Researcher: The target is a P27 family phage terminase small subunit from Desulfosarcinaceae: MKPNPKWHKETTQFFKTLHQTWQFPDDEQRVVMATCQNLDLFWKATDQIEQAGMTFVTEAGLVRKHPACEIAKNAWAGFLAGCRLLGICQPEPDPKRGVGRPPGPGKQFAR

The starting minibinder is: SNENRNKRLNFLSRSFKAMIRRLLKLKMASAESEEDLKEFEETEAAEYESIIEAIEEIAEGKSSGSEEEDLEEIESLAESAIELLQ

Here is the predicted structure of the unmutated complex.
């Protein structure tokens, strides 16, 4: 897979390091790209915050948080979820735990 | 294997620290005055630097936890850091 040329440099570095560290089968490539898209949104949203500030004042005189703050928070959550789905947040795979309680079942793939 | 564990922890540590440092920089840049910046540096900034140090210690193998415990701790530290955007 090739990195998206429009990605923030930090996203491109993550993508390159990810493929230097692990090999992902073709059926996981969509998750790799989605994970990187969330990370890229985080960097771009935080660039917007840096440029515009974390808050602004409405016409009514109310101080409000910049919308990019919520975008960055949601992108961060999506990035972490993607890392979990790729299996890089877990020890080496164990097909099943016979008697132990599994972690929350959530978003299991047929792996 | 310990080699795969070290690769995984180092990989996550680098990415999470970079994102946390980004959030800290944004919060510092949002300070309205030198007094507000000094207060932030003495309070919240110290806490987030401790989060970064904790992630570094785990990645360096200085934790007594299992790999699963270390991975859960790194994720928890990253989730705590996002609160800077609240």
């Amino acid at each position: 897979m090739k990195p998206n040329p429009k990605w923030h440099k930090e996203t491109t570095q993550f993508f390159k390091t990810l493929h230097q560290t692990w090999q992902f089968p073709d059926d996981e490539q969509r998750v790799v790209m989605a994970t990187c898209q969330n990370l890229d949104l985080f960097w771009k949203a935080t660039d917007q915050i840096e440029q515009a500030g974390m808050t602004f004042v409405t016409e009514a005189g109310l101080v409000r948080k910049h919308p990019a703050c919520e975008i960055a928070k949601n992108a961060w959550a999506g990035f972490l979820a993607g890392c979990r789905l790729l299996g890089i947040c877990q020890p080496e795979p164990d097909p099943k735990r016979g008697v132990g309680r599994p972690p929350g079942p959530g978003k299991q793939f047929a792996r | 294997s310990n080699e795969n564990r070290n690769k995984r922890l180092n990989f996550l540590s680098r990415s999470f620290k970079a994102m946390i440092r980004r959030l800290l920089k944004l919060k510092m840049a949002s300070a309205e005055s030198e007094e507000d910046l000094k207060e932030f540096e003495e309070t919240e900034a110290a806490e987030y630097e401790s989060i970064i140090e904790a992630i570094e210690e785990i990645a360096e193998g200085k934790s007594s936890g299992s790999e699963e415990e270390d991975l859960e701790e790194i994720e928890s530290l990253a989730e705590s850091a996002i609160e800077l955007l609240q």

Modeller: All structures and binding outcomes here are predictions, with no measurements behind them.

Researcher: The first variant is N4->R + S15->T. In binder helix 1, N4 hydrogen-bonds to target E92 and S15 rests against target F14. What happens?

Modeller: Computed binding goes down. R4 forms a salt bridge with E92 and T15 adds target F79, but binder R22 loses its bridge to target E50, which may outweigh both. The starting design remains the reference.

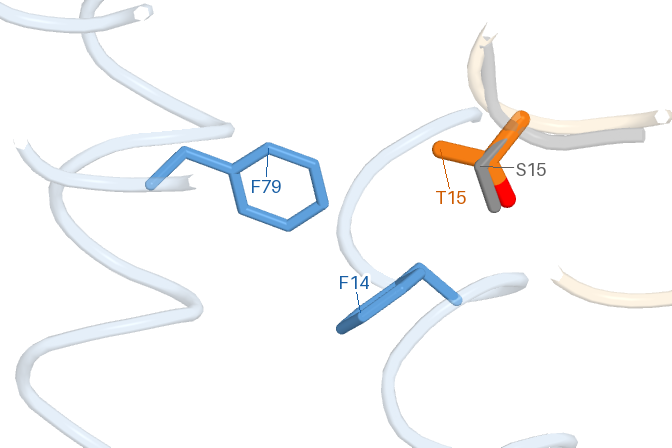
S15->T beside target F14 and F79, with the old side chain gray, the new one orange and target residues blue. Throughout, dashed lines are the polar contacts of just the one model drawn; the description keeps to bonds found in a majority of the models.

Researcher: What about K7->R + S50->A + S66->T? K7 grazes target T21; the serines, in helix 2 and a loop, make no lasting contact.

Modeller: Computed binding goes up, making this the reference. R7 hydrogen-bonds to the target's T21 backbone and meets its F109. A50 and T66 stay out of contact, so R7 is a plausible but unproven cause.

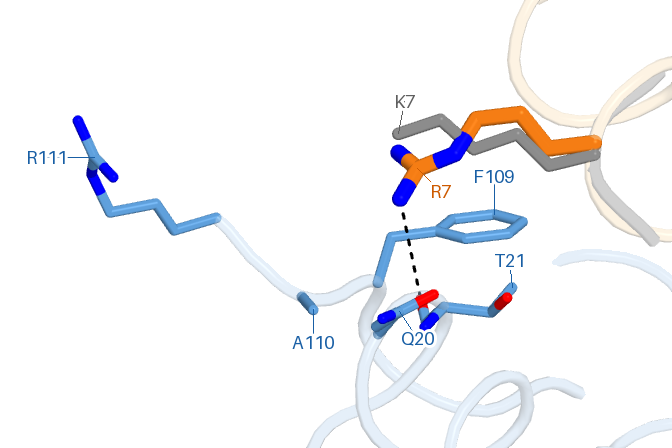
K7->R near target T21 and F109.

Researcher: And S15->T alone, beside target F14?

Modeller: Down goes computed binding. T15 adds target F79, while binder R7 loses its new contacts and binder R22 its bridge to target E50. The extra methyl may nudge the helix out of place.

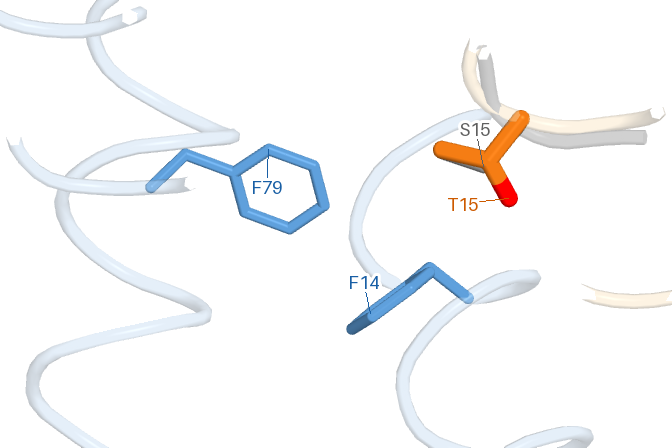
S15->T with target F14 and F79.

Researcher: Take F11->W + R22->S in helix 1. F11 nestles among target F14, T17, L18, W22 and I88. R22 touches target W43, hydrogen-bonds to T46 and pairs with D47 and E50.

Modeller: Computed binding goes down sharply. No reliable binding arrangement emerges, so contacts cannot explain it. Tryptophan may be too bulky, and serine cannot replace arginine's charge.

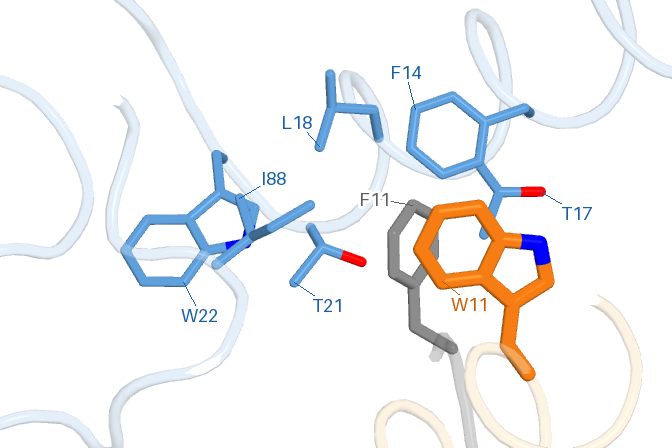
F11->W among target F14, L18 and W22.

Researcher: How about F11->L + E67->R + A81->I? F11 fills that same pocket; in helix 3, E67 touches target P91 and A81 has no steady partner.

Modeller: It sends computed binding far down. I81 reaches target W76, but L11 loses target W22 and I88, and R67 leaves P91. Leucine may underfill the pocket.

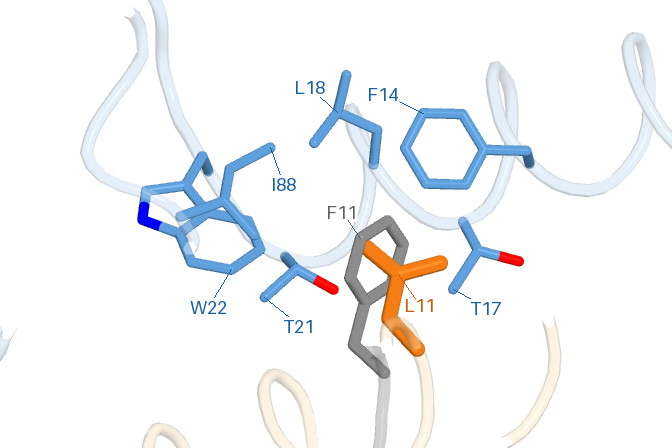
F11->L among target F14, W22 and I88.

Researcher: Consider M19->G + L26->V in helix 1. M19 contacts target L39, F42, W76 and F79; L26 contacts target T46, I49 and E50.

Modeller: Computed binding goes up, and both substitutions join the reference. G19 only brushes F42 and W76, while V26 keeps leucine's partners. Binder R22 gains target F42, and binder S30 hydrogen-bonds to the target's M54 backbone. Smaller side chains may let the helix settle closer.

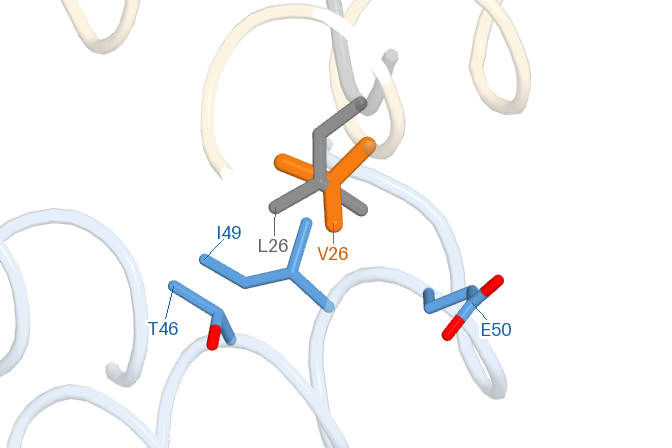
L26->V against target T46, I49 and E50.

Researcher: What does R22->F + I82->L do? R22 bridges to target D47 and E50; I82, in helix 3, touches target K73.

Modeller: Computed binding goes down steeply, and the binder shifts. F22 lies against target F42, T46 and I49, and L82 against target W76 and A77. Losing arginine's salt bridges and hydrogen bonds probably contributes.

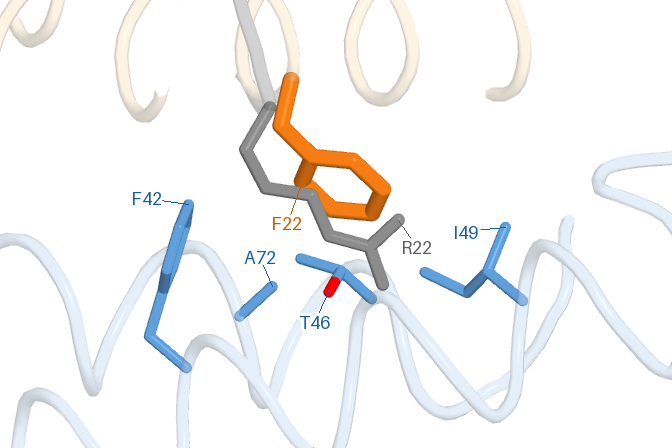
R22->F near target F42, T46 and I49, with the old binder overlaid on the new pose.

Researcher: And I82->L by itself, at that contact with target K73?

Modeller: Computed binding goes down, though less. L82 again moves to target W76 and A77, and the binder shifts, its N4 and R7 leaving target F109. Side-chain branching seems to matter, and the milder loss suggests R22->F does harm of its own.

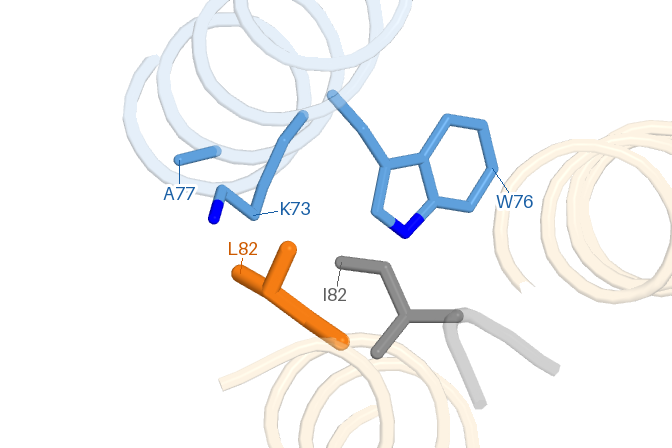
I82->L with target K73, W76 and A77.

Researcher: Next is S15->T + V26->I + A78->M. S15 touches target F14, and V26 target T46, I49 and E50. In helix 3, A78 meets target L80, and its backbone hydrogen-bonds to target W76.

Modeller: This takes computed binding a long way down. On the target, T15 adds L39 and F79, I26 adds M54, and M78 presses against W76 without the hydrogen bond. Binder N4 and R7 lose target F109, suggesting that added bulk unseats the start of helix 1.

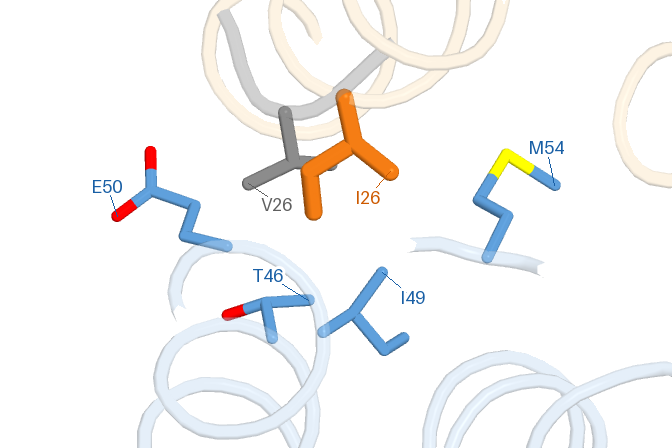
V26->I beside target T46, I49, E50 and M54.

Researcher: What of N4->R + S15->T + A78->M? N4 contacts target E92 and F109, S15 target F14, and A78 target W76 and L80.

Modeller: Again computed binding goes down heavily. R4 bridges to E92 but loses F109, and both T15 and M78 reach target F79, possibly crowding it. S15->T is unfavorable alone; the others' shares are unclear.

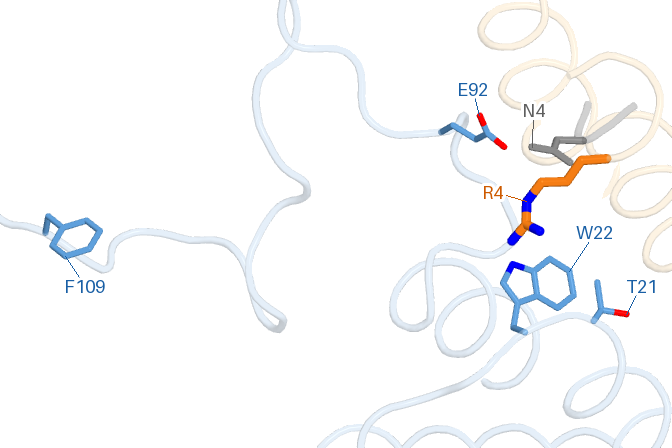
N4->R near target E92 and F109.

Researcher: How does G19->F + V26->K + Q86->E fare? G19 skims target F42 and W76, V26 lies on target T46, I49 and E50, and the backbone of terminal Q86 hydrogen-bonds to target K65.

Modeller: Computed binding goes far down. F19 meets several target aromatics, K26 pairs with target D47, and E86 with target K65 and K73. Yet binder R22 loses its hydrogen bonds to target T46, perhaps displaced by its larger neighbors.

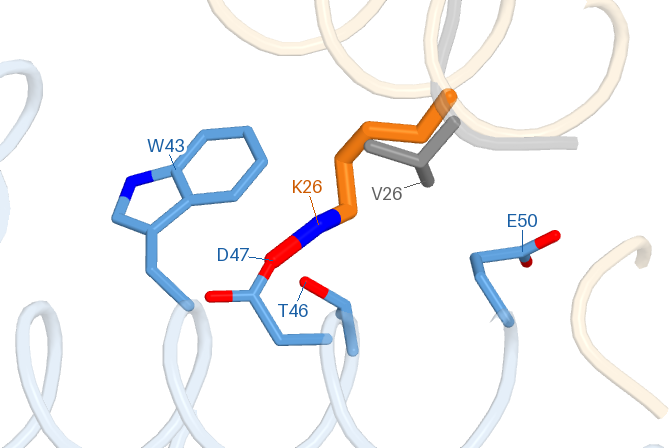
V26->K near target T46, D47 and E50, with the old binder overlaid on the new pose.

Researcher: And L23->Q, where helix 1 leans on target F42?

Modeller: With that, computed binding goes down. Q23 still touches F42, but a polar amide probably suits the ring less well. Binder N4 also loses its hydrogen bond to target E92.

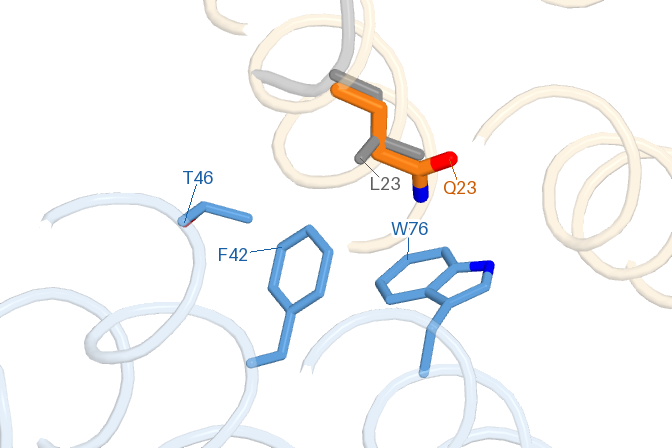
L23->Q beside target F42, T46 and W76.

Researcher: What about L71->I? In helix 3, L71 sits against the target loop at C89, Q90 and P91.

Modeller: Computed binding goes up, and I71 enters the reference. It keeps C89 and P91, binder E75 gains C89, and the backbone of binder S1 hydrogen-bonds to target E92. Isoleucine may fit the loop better, although binder R7 now lies near the like charge of target R111.

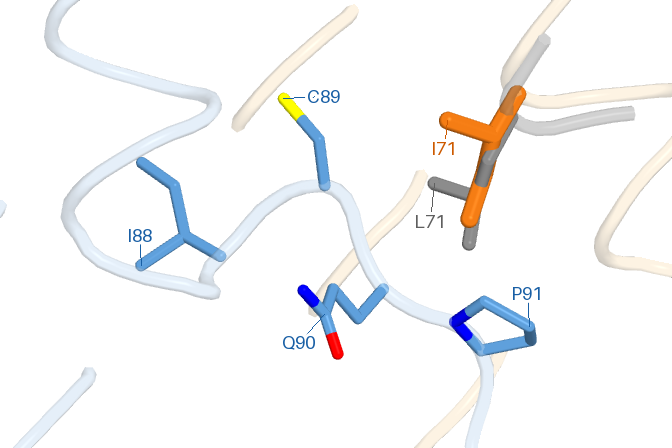
L71->I against target C89, Q90 and P91.

Researcher: Take N4->Q + R8->L + E79->M. N4 contacts target E92 and F109. R8, in helix 1, spans target W22, I88 and Q90 through E92, hydrogen-bonding to the Q90 backbone. E79, in helix 3, touches target L80.

Modeller: Computed binding goes down markedly as the binder moves. Q4 detaches, L8 keeps only target W22 and P91, and M79 stays on L80. The lost hydrogen bonds to the loop are a likely cause.

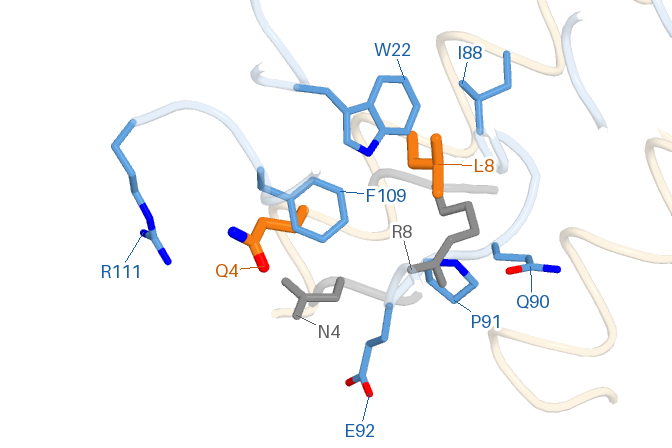
R8->L and N4->Q near target W22, Q90, P91 and E92.

Researcher: And N4->I + K27->V + E68->L? N4 hydrogen-bonds to target E92, K27 in helix 1 touches target M54, and E68 in helix 3 touches target P91.

Modeller: Here computed binding goes down. I4 stays against E92 without the hydrogen bond, V27 hardly reaches M54, and L68 keeps P91. Either loss could matter.

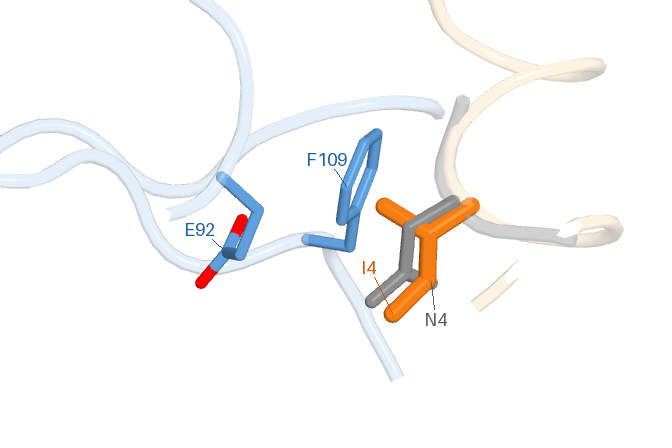
N4->I beside target E92 and F109.

Researcher: What follows from F16->Y + E79->G + L85->A? In helix 1, F16 touches target F79 and L80. In helix 3, E79 meets target L80, and L85 target K65, A72 and K73.

Modeller: Computed binding goes down a great deal. Y16 adds target W76, but G79 nearly loses L80 and A85 gives up leucine's partners. Lost packing, a looser helix or a hydroxyl in nonpolar surroundings could each contribute.

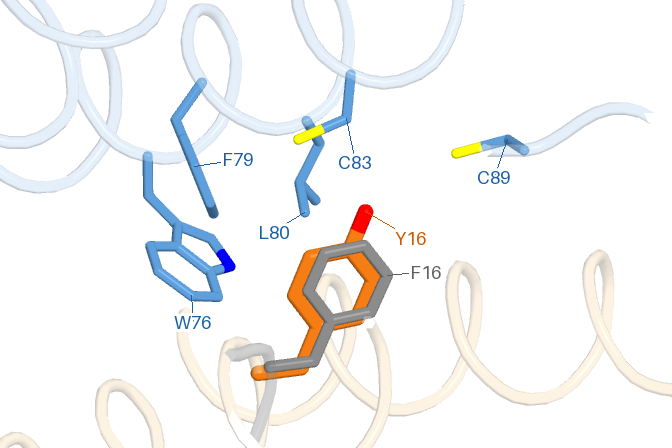
F16->Y among target W76, F79 and L80.

Researcher: How about S1->Y + F16->Y + E75->D? The S1 backbone bonds to target E92, and F16 touches target F79 and L80. E75, in helix 3, pairs with target R84 and touches C89.

Modeller: That drives computed binding far down. Y1 has no steady contact, Y16 keeps its partners, and the shorter D75 retains only the salt bridge. Both Y16 variants fare badly, which casts suspicion on the hydroxyl without isolating it.

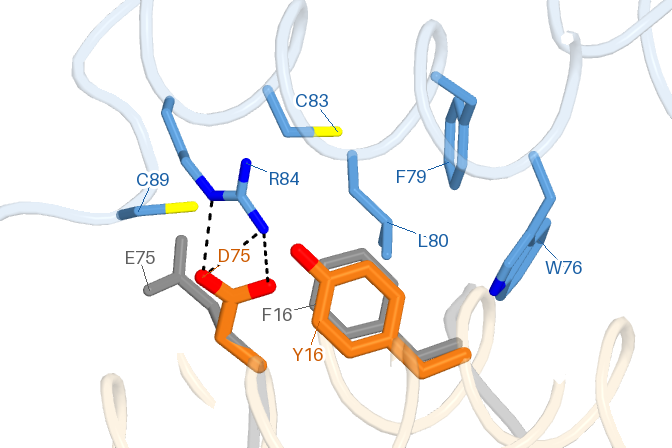
F16->Y and E75->D with target F79, L80, R84 and C89.

Researcher: And R7->E? R7 rests on target F109, close to target R111.

Modeller: Computed binding holds about level, so the reference keeps R7. E7 touches target T21 and F109, and both it and binder E3 bridge to R111. The cost of shedding water may offset these charge pairs.

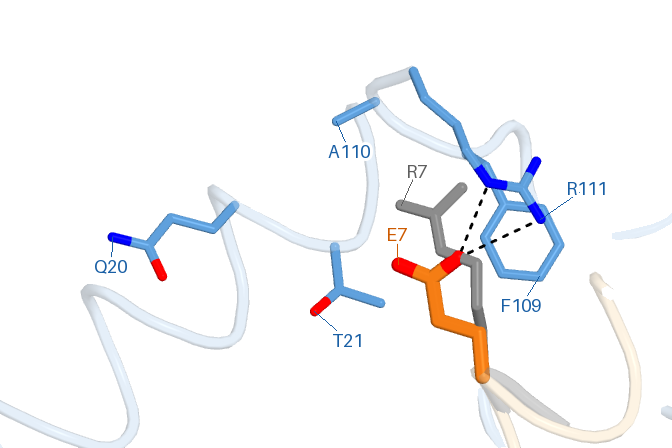
R7->E near target T21, F109 and R111.

Researcher: Which design comes out best overall?

Modeller: The one carrying K7->R + M19->G + L26->V + S50->A + S66->T + L71->I. Its computed binding is far above the start's, and its interface is confidently predicted: SNENRNRRLNFLSRSFKAGIRRLLKVKMASAESEEDLKEFEETEAAEYEAIIEAIEEIAEGKSSGTEEEDIEEIESLAESAIELLQ

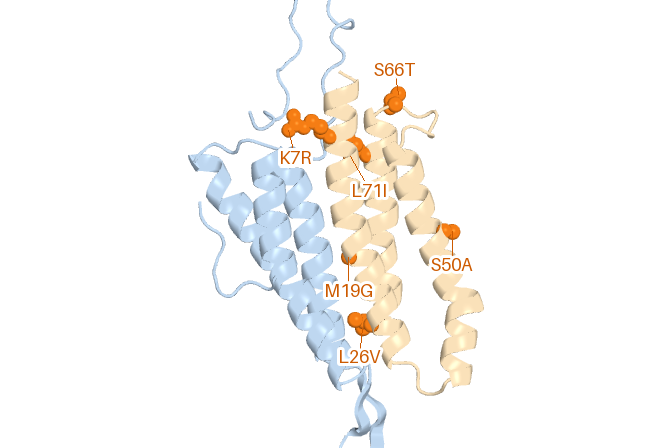
The final complex, with the target pale blue, the binder pale orange and side chains changed from the start as orange spheres.

Researcher: What does this target want from a binder?

Modeller: In binder helix 1, the predictions favor phenylalanines at 11 and 16 against hydrophobic patches, arginine at 22 for target T46, D47 and E50, and nonpolar L23 against target F42. Binder N4 and R8 supply hydrogen bonds to the target's Q90–E92 loop. In helix 3, they favor isoleucine over leucine at 71 and 82, with E75 facing target R84. Binder position 7 accepts either charge.

They also favor compact binder residues: S15, G19, V26 and A78. They discourage adding bulk there, resizing F11, putting a hydroxyl on F16, or removing the arginines at 8 and 22, though much of that evidence comes from combined substitutions.